# Side-chain swaps in a nanobody against a bacterial replication protein

The target was a bacterial replication protein, or one domain of it: MAKKLPPAKDWKSREIKDWNSHTFFAYLCDAHRQRRGIDYFSAKGIKIDVSMIKRMYDEFGKEETKMFIDECLKQYRGSAQFKVATFWFMSTYMKAQVMPDVQLAMQRQKQIAVEQDDMDDIEF

The starting nanobody, numbered sequentially along its chain, was: QVQLQESGGGLVQAGGSLRLSCAASGSTVSDHDMTWYRQAPGKQREWVATMLPNGGTAYASSVEGRFTLSRDNAKNTVYLQMNSLKPEDTAVYYCNLRKDDEHYWGQGTQVTVSS

Computed backbone of the complex, before any changes:
Amino acid sequence: MAKKLPPAKDWKSREIKDWNSHTFFAYLCDAHRQRRGIDYFSAKGIKIDVSMIKRMYDEFGKEETKMFIDECLKQYRGSAQFKVATFWFMSTYMKAQVMPDVQLAMQRQKQIAVEQDDMDDIEF
Amino acid sequence: QVQLQESGGGLVQAGGSLRLSCAASGSTVSDHDMTWYRQAPGKQREWVATMLPNGGTAYASSVEGRFTLSRDNAKNTVYLQMNSLKPEDTAVYYCNLRKDDEHYWGQGTQVTVSS
């Protein structure tokens, strides 16, 4: 079924399965402003940010990538010379710890949903 | 041939303080991102704090306000001052130097905080 999607930058109007790298970048900018009170700036440029984001959700999944951004923003505390929590920093220094935790949390979420849904009568 | 040597770990009671040192050879600490990680038993290695060449610092929210990075360029050493220690801070602490997208690691130093 071909259905016209909302604009890619309008992350609030898209289901996560329909987010692309520009949707994620718009989300990152909005979440950063909400959490830090300042505008997001790319460390290596917007093209590199969107490429790194796409590589991440291609490898780990879109829901996992959103949770990764959220968790990194929660954990980051920068000094005056390091105020912006850039995606490059998250990917370089925080991914090795944060992404496995996100993957475990997603597994728990899926397990709880299966136990609460009565769809587990499917044969093996 | 970058080498890092951590020291200063040990056993301390909750509320106490320790200062970790990371002495580098084969590269200059003020030219590179210097990062502390920690790993508790059964957990993933956790980012703790990073110092940039320009002196900017970033901390994980779990340690902000309690831990402080500093460096002594004459000794080519980075320090992590850890105050108000909690049992949750118990871990092996690792120093990391990033040079040309390669990461160099020390052997780690054990920090144990008893309640």

All structures and binding effects here are computed estimates that only experiment could confirm.

## 1. N54S and E102T

Adding N54S and E102T to the starting binder was predicted to tighten binding. Asn54, in CDR2, had grazed the target's Gln81, whereas serine made no lasting contact. Position 102, in CDR3, engaged the target neither as glutamate nor as threonine. The contacts therefore did not explain the gain. Both swaps were kept, and this variant became the current lead.

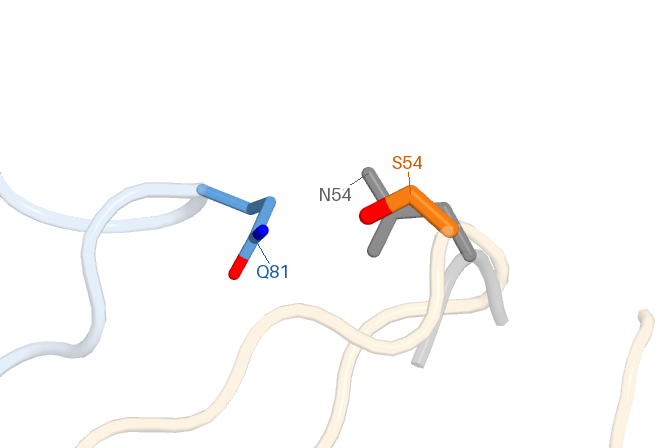
N54S beside the target's Gln81, with the old side chain in gray, the new one in orange and target residues in blue. Here and below, any dashes link polar atoms that lie close in one sampled model; some don't hold up in repeat predictions, and the text doesn't count them.

## 2. G56P and Y59D

For the CDR2 swaps G56P and Y59D, the computed change in binding was a large decrease. Proline rested against the target's Gln81, which glycine had only brushed. Asp59 kept tyrosine's backbone hydrogen bond to the target's Arg77 and added a salt bridge.

Although the binder gained contacts elsewhere, its Thr57 lost a backbone-to-backbone bond with the target's Ser79, and its Ser61 and Glu64 stopped packing against Arg77. The rigid proline may have distorted the loop, but its effect could not be separated from the aspartate's. Neither swap was kept.

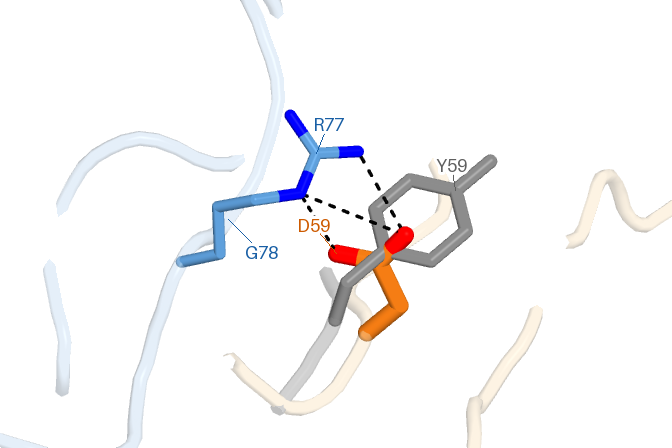
Y59D beside the target's Arg77 and Gly78.

## 3. H32Y and Y59L

The variant carrying H32Y and Y59L was predicted to be a tighter binder than the current lead. Position 32, in CDR1, had no persistent target contact before or after. Leu59 made the same backbone hydrogen bond to the target's Arg77 as tyrosine had, suggesting that the aromatic ring was dispensable. The unchanged contacts left the improvement unexplained, and both swaps were carried forward.

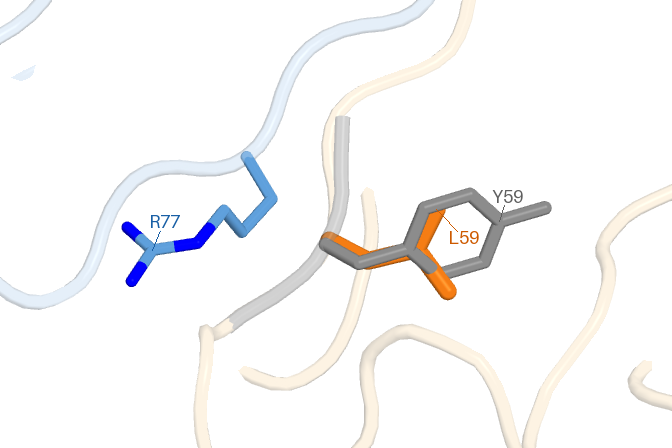
Y59L beside the target's Arg77.

## 4. A58G and L59D

As a variant of the current lead, A58G with L59D was modelled as a much weaker binder. No reliable bound arrangement was found. In CDR2, Ala58 had nestled against the target's Tyr76 and Phe82, next to Leu59's backbone bond with Arg77. Glycine removed that methyl group and may have loosened the backbone, although Asp59, present in another unfavorable pair in trial 2, could also have contributed. Both swaps were dropped.

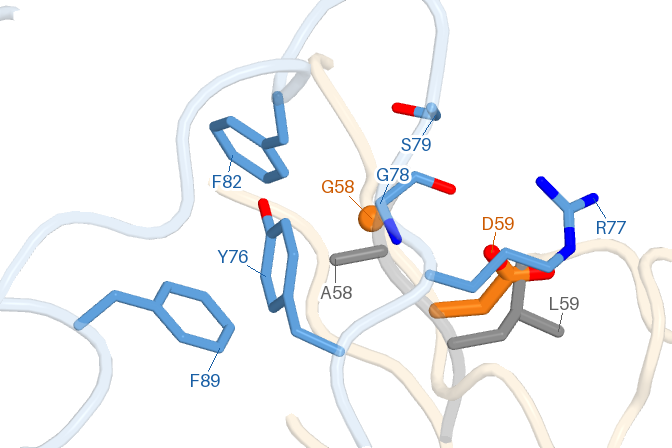
L59D and A58G near the target's Tyr76, Arg77, Phe82 and Phe89.

## 5. L52H and T57S

Placed in the current lead, L52H and T57S appeared strongly unfavorable to predicted binding. The complex could not be modelled with confidence. Within CDR2, Leu52 had lain against the target's Phe82, and Thr57 had hydrogen-bonded through its backbone to Ser79. Histidine's rigid ring may have fitted poorly, or threonine's methyl group may have helped shape the strand. The pair was discarded.

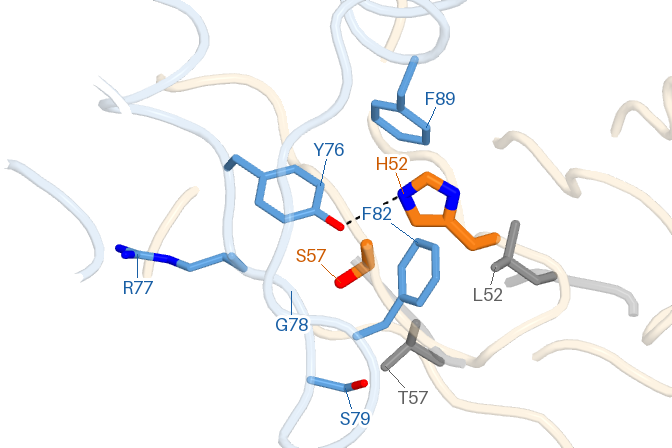
T57S and L52H near the target's Arg77, Ser79 and Phe82.

## 6. G56K and A58V

G56K together with A58V was expected to weaken binding greatly. The model gave no dependable placement for the binder. Gly56 had skimmed the target's Ser79, Gln81 and Phe82, while Ala58 sat against Tyr76 and Phe82. Both swaps added bulk where CDR2 ran close to the target, so crowding at either site was a plausible cause. The current lead stood.

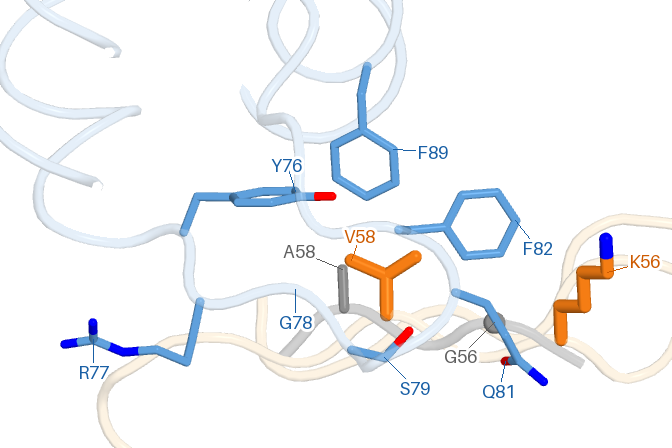
A58V and G56K near the target's Tyr76, Ser79, Gln81 and Phe82.

## 7. L52N

Adding L52N alone was predicted to make binding tighter. Asparagine preserved leucine's packing against the target's Phe82 and added a hydrogen bond to the backbone of Gln81. The binder's Thr50 also came into contact with Phe82. An amide of roughly leucine's size apparently suited this CDR2 site, where an aromatic ring lay beside an accessible stretch of target backbone. Asn52 joined the current lead.

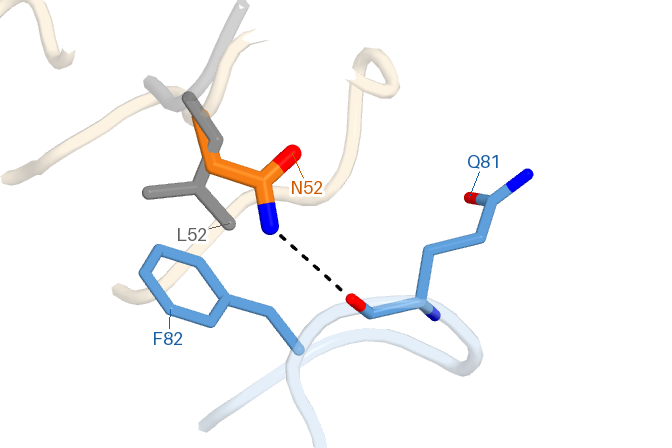
L52N beside the target's Gln81 and Phe82.

## 8. T50I and L59W

The computed effect of T50I with L59W was a steep fall in binding. No trustworthy complex emerged. Thr50, at the start of CDR2, had fitted against the target's Phe82 and Phe89, and Leu59 had supplied the backbone bond to Arg77. Isoleucine might seem a natural partner for phenylalanines, but it is larger than threonine and may have lacked room. The bulky tryptophan was another possible cause. Neither was retained.

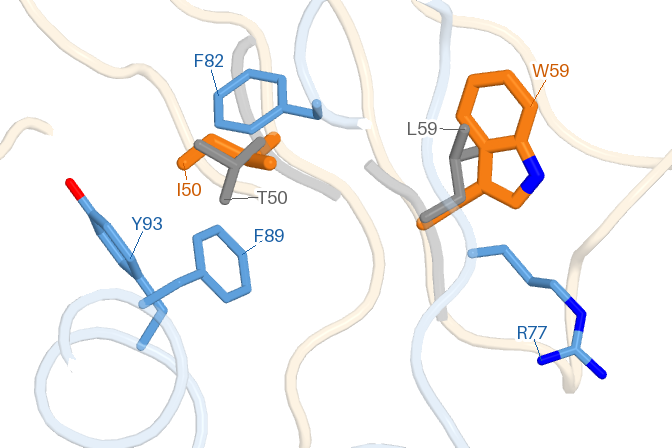
L59W and T50I near the target's Arg77, Phe82, Phe89 and Tyr93.

## 9. T50L and L59I

The variant with T50L and L59I was modelled as a far looser binder than the current lead. Its bound position was again uncertain, so Thr50's packing with the target's phenylalanines and the bond from position 59 to Arg77 could not be followed. Both pairs that enlarged position 50 and removed its hydroxyl had now fared badly, which suggested a preference for threonine. Each had also altered position 59, however, leaving that inference open. The pair was set aside.

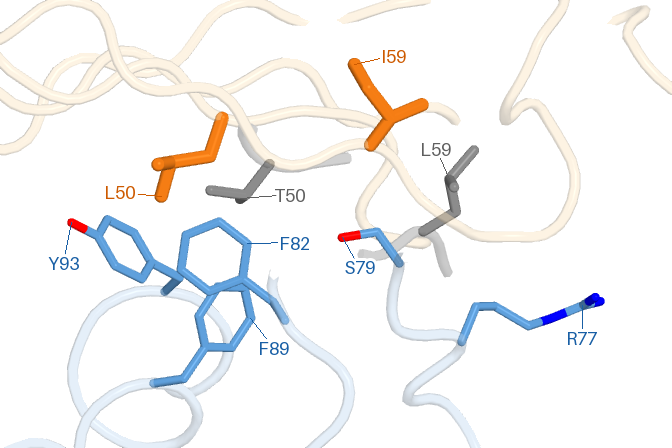
T50L and L59I near the target's Arg77, Phe82 and Phe89.

## 10. S54R and A58S

With S54R and A58S in CDR2, the current lead became a much weaker binder in the prediction. Arg54 only grazed the target's Gln81, as serine did in the lead's model. Ser58 still met Tyr76 and Phe82, but lacked the contact with Phe89 that alanine made in this lead. Placing a hydroxyl among aromatic rings may have been costly, although such small contact changes did not fully explain the loss. Both swaps were abandoned.

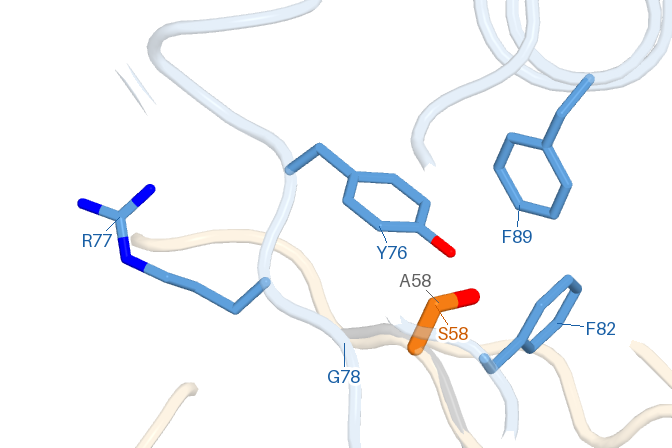
A58S near the target's Tyr76, Phe82 and Phe89.

## 11. G56S and R98E

It seemed that G56S and R98E, introduced together, were highly unfavorable to computed binding. Unlike glycine, Ser56 pressed against the target's Gln81 and Phe82 and hydrogen-bonded to the Gln81 backbone. The binder's Asn52 lost its own bond to that backbone, so the new one may merely have displaced it.

In CDR3, Arg98 had lain across the target's Trp88, Thr92 and Tyr93, whereas glutamate reached only Tyr93. A carboxylate generally suits aromatic faces less well than arginine's flat, positive group. A new bond from the binder's Trp47 to the target's Gln97 evidently did not compensate, and neither swap was kept.

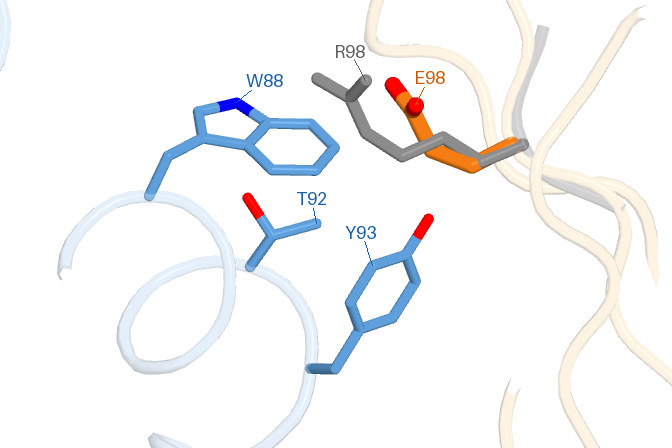
R98E beside the target's Trp88, Thr92 and Tyr93.

## 12. L59Q

L59Q was expected to leave binding about as it was. Glutamine retained the backbone hydrogen bond to the target's Arg77, and the binder's framework residue Glu64 gained a salt bridge with that arginine, without evident benefit. The result fitted the idea that position 59 acted mainly through its backbone. Leu59 remained in the current lead.

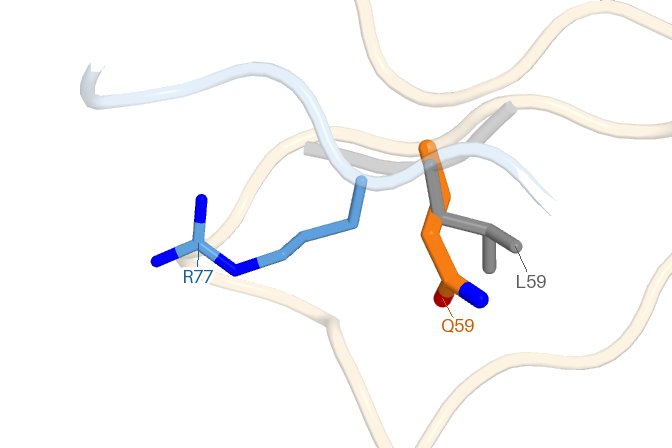
L59Q beside the target's Arg77.

## 13. D33S and H103G

Adding D33S and H103G was predicted to make binding far weaker. The binder could no longer be placed reliably. Asp33, in CDR1, had both packed against and hydrogen-bonded to the target's Tyr93, while His103, in CDR3, had only brushed Thr92 and Tyr93. Shortening Asp33 was the likelier cause, since a carboxylate readily accepts a bond from a tyrosine hydroxyl, but glycine might also have unsettled CDR3. The pair was rejected.

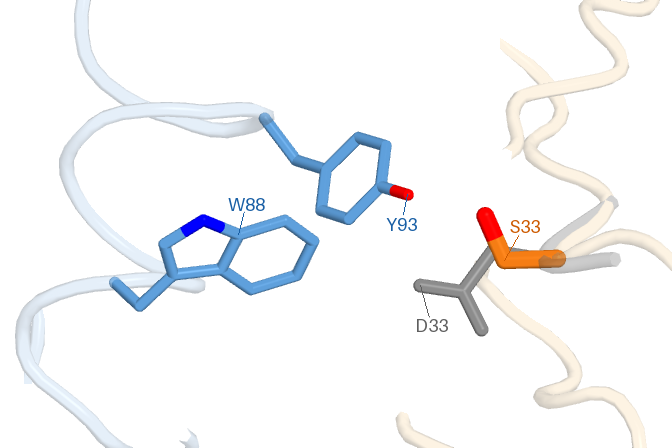
D33S, laid onto the earlier design's pose, beside the target's Trp88 and Tyr93.

## 14. T35I and N52L

For T35I with N52L, the modelled change was a large decrease in binding. No convincing complex was obtained. Restoring Leu52 gave up the amide that had bonded to the target's Gln81 backbone, but earlier leads had docked with leucine there. This pointed to position 35 in CDR1, where threonine lay just within reach of the target's Tyr93. Isoleucine may have crowded that ring or disturbed the nanobody's own packing. Neither swap was adopted.

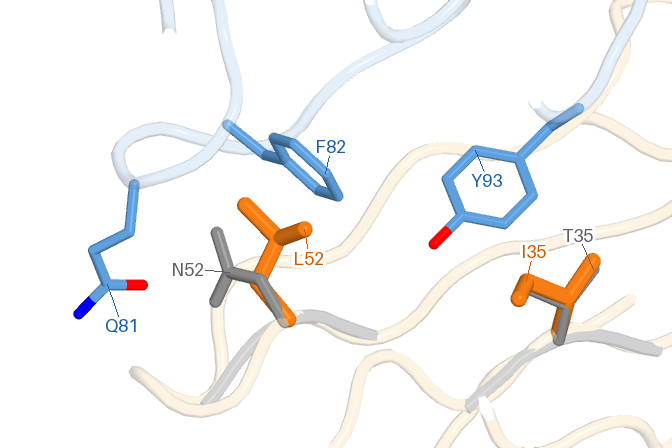
N52L and T35I, laid onto the earlier design's pose, near the target's Gln81, Phe82 and Tyr93.

## 15. R98H and H103N

The variant bearing the CDR3 swaps R98H and H103N was predicted to bind more tightly than the current lead. His98 kept arginine's packing against the target's Trp88 and Tyr93, though not Thr92. Asn103 lost histidine's faint contact with Thr92 and Tyr93. A compact ring may have suited the aromatic surface with less flexibility to surrender, but the contacts showed no gain and neither swap was tested alone. Both were carried forward.

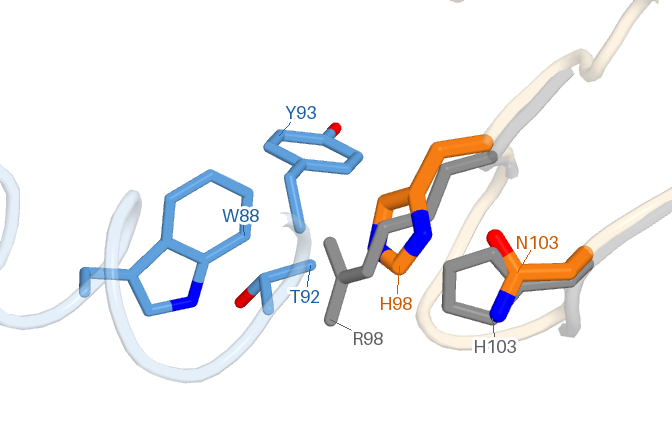
R98H and H103N near the target's Trp88, Thr92 and Tyr93.

## 16. N52D

As a variant of the current lead, N52D was predicted to be a much weaker binder. Its position on the target could not be resolved with confidence. Asn52 had bonded to the target's Gln81 backbone while resting against Phe82. Aspartate has nearly the same shape, but its side chain is charged and cannot normally donate a hydrogen bond. Because uncharged leucine had been tolerated without that bond, a negative charge beside Phe82 was probably the larger problem. Asn52 stayed.

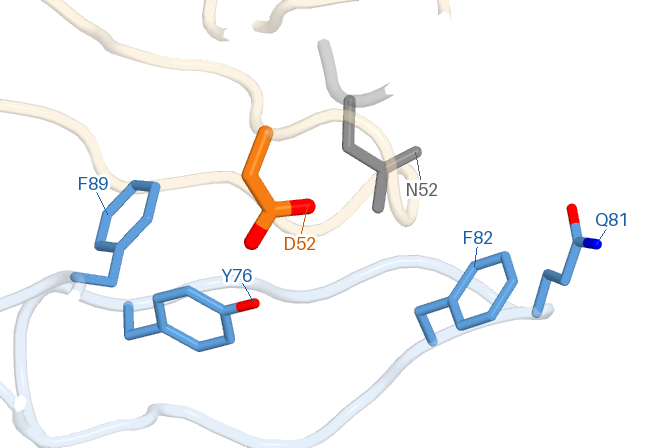
N52D near the target's Tyr76, Gln81, Phe82 and Phe89.

## The resulting design and the target's preferences

The best design came from trial 15 and carried H32Y, L52N, N54S, Y59L, R98H, E102T and H103N. It had a confidently modelled interface and was predicted to bind far better than the starting nanobody.

Its sequence was: QVQLQESGGGLVQAGGSLRLSCAASGSTVSDYDMTWYRQAPGKQREWVATMNPSGGTALASSVEGRFTLSRDNAKNTVYLQMNSLKPEDTAVYYCNLHKDDTNYWGQGTQVTVSS

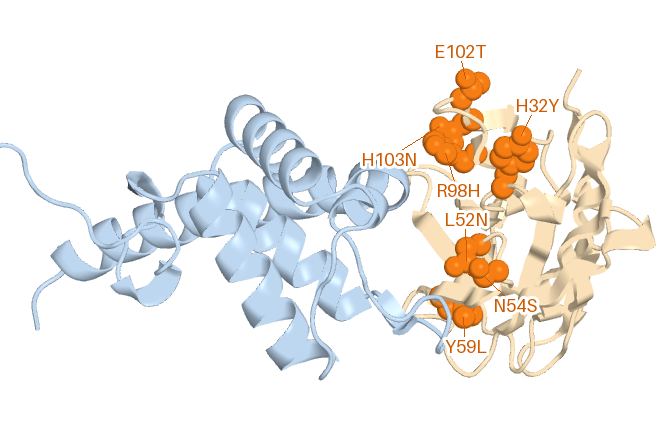
The final complex, with the target in pale blue, the binder in pale orange and the side chains that differ from the start as orange spheres.

The predictions favored a binder that followed the target's backbone and fitted closely against its aromatic residues. The binder's Thr57, Leu59 and Ser61 paired through backbone hydrogen bonds with the target's Ser79, Arg77 and Gln75, respectively. Position 59 accepted tyrosine, leucine or glutamine, and added salt bridges to Arg77 came with no predicted gain. In the framework, Trp47 covered the target's Tyr76, Phe89, Tyr93 and Met94, while Gln44, Glu46 and Glu64 met Pro100, Gln97 and Arg77. These framework residues were never varied.

Around the target's Phe82, the models favored small side chains at binder positions 50, 56 and 58, namely threonine, glycine and alanine. At position 52 they favored a neutral amide able to reach the Gln81 backbone. Around the target's Trp88 and Tyr93, they favored Asp33 as a hydrogen-bond partner for the tyrosine, the modest Thr35, and a flat group such as histidine at position 98.

The clearest thing to avoid was aspartate at position 52. The predictions also argued against extra bulk at positions 35, 50, 56 and 58, glycine or serine at 58, a shortened side chain at 33, and acidic residues at 59 and 98, although these warnings rested on paired swaps.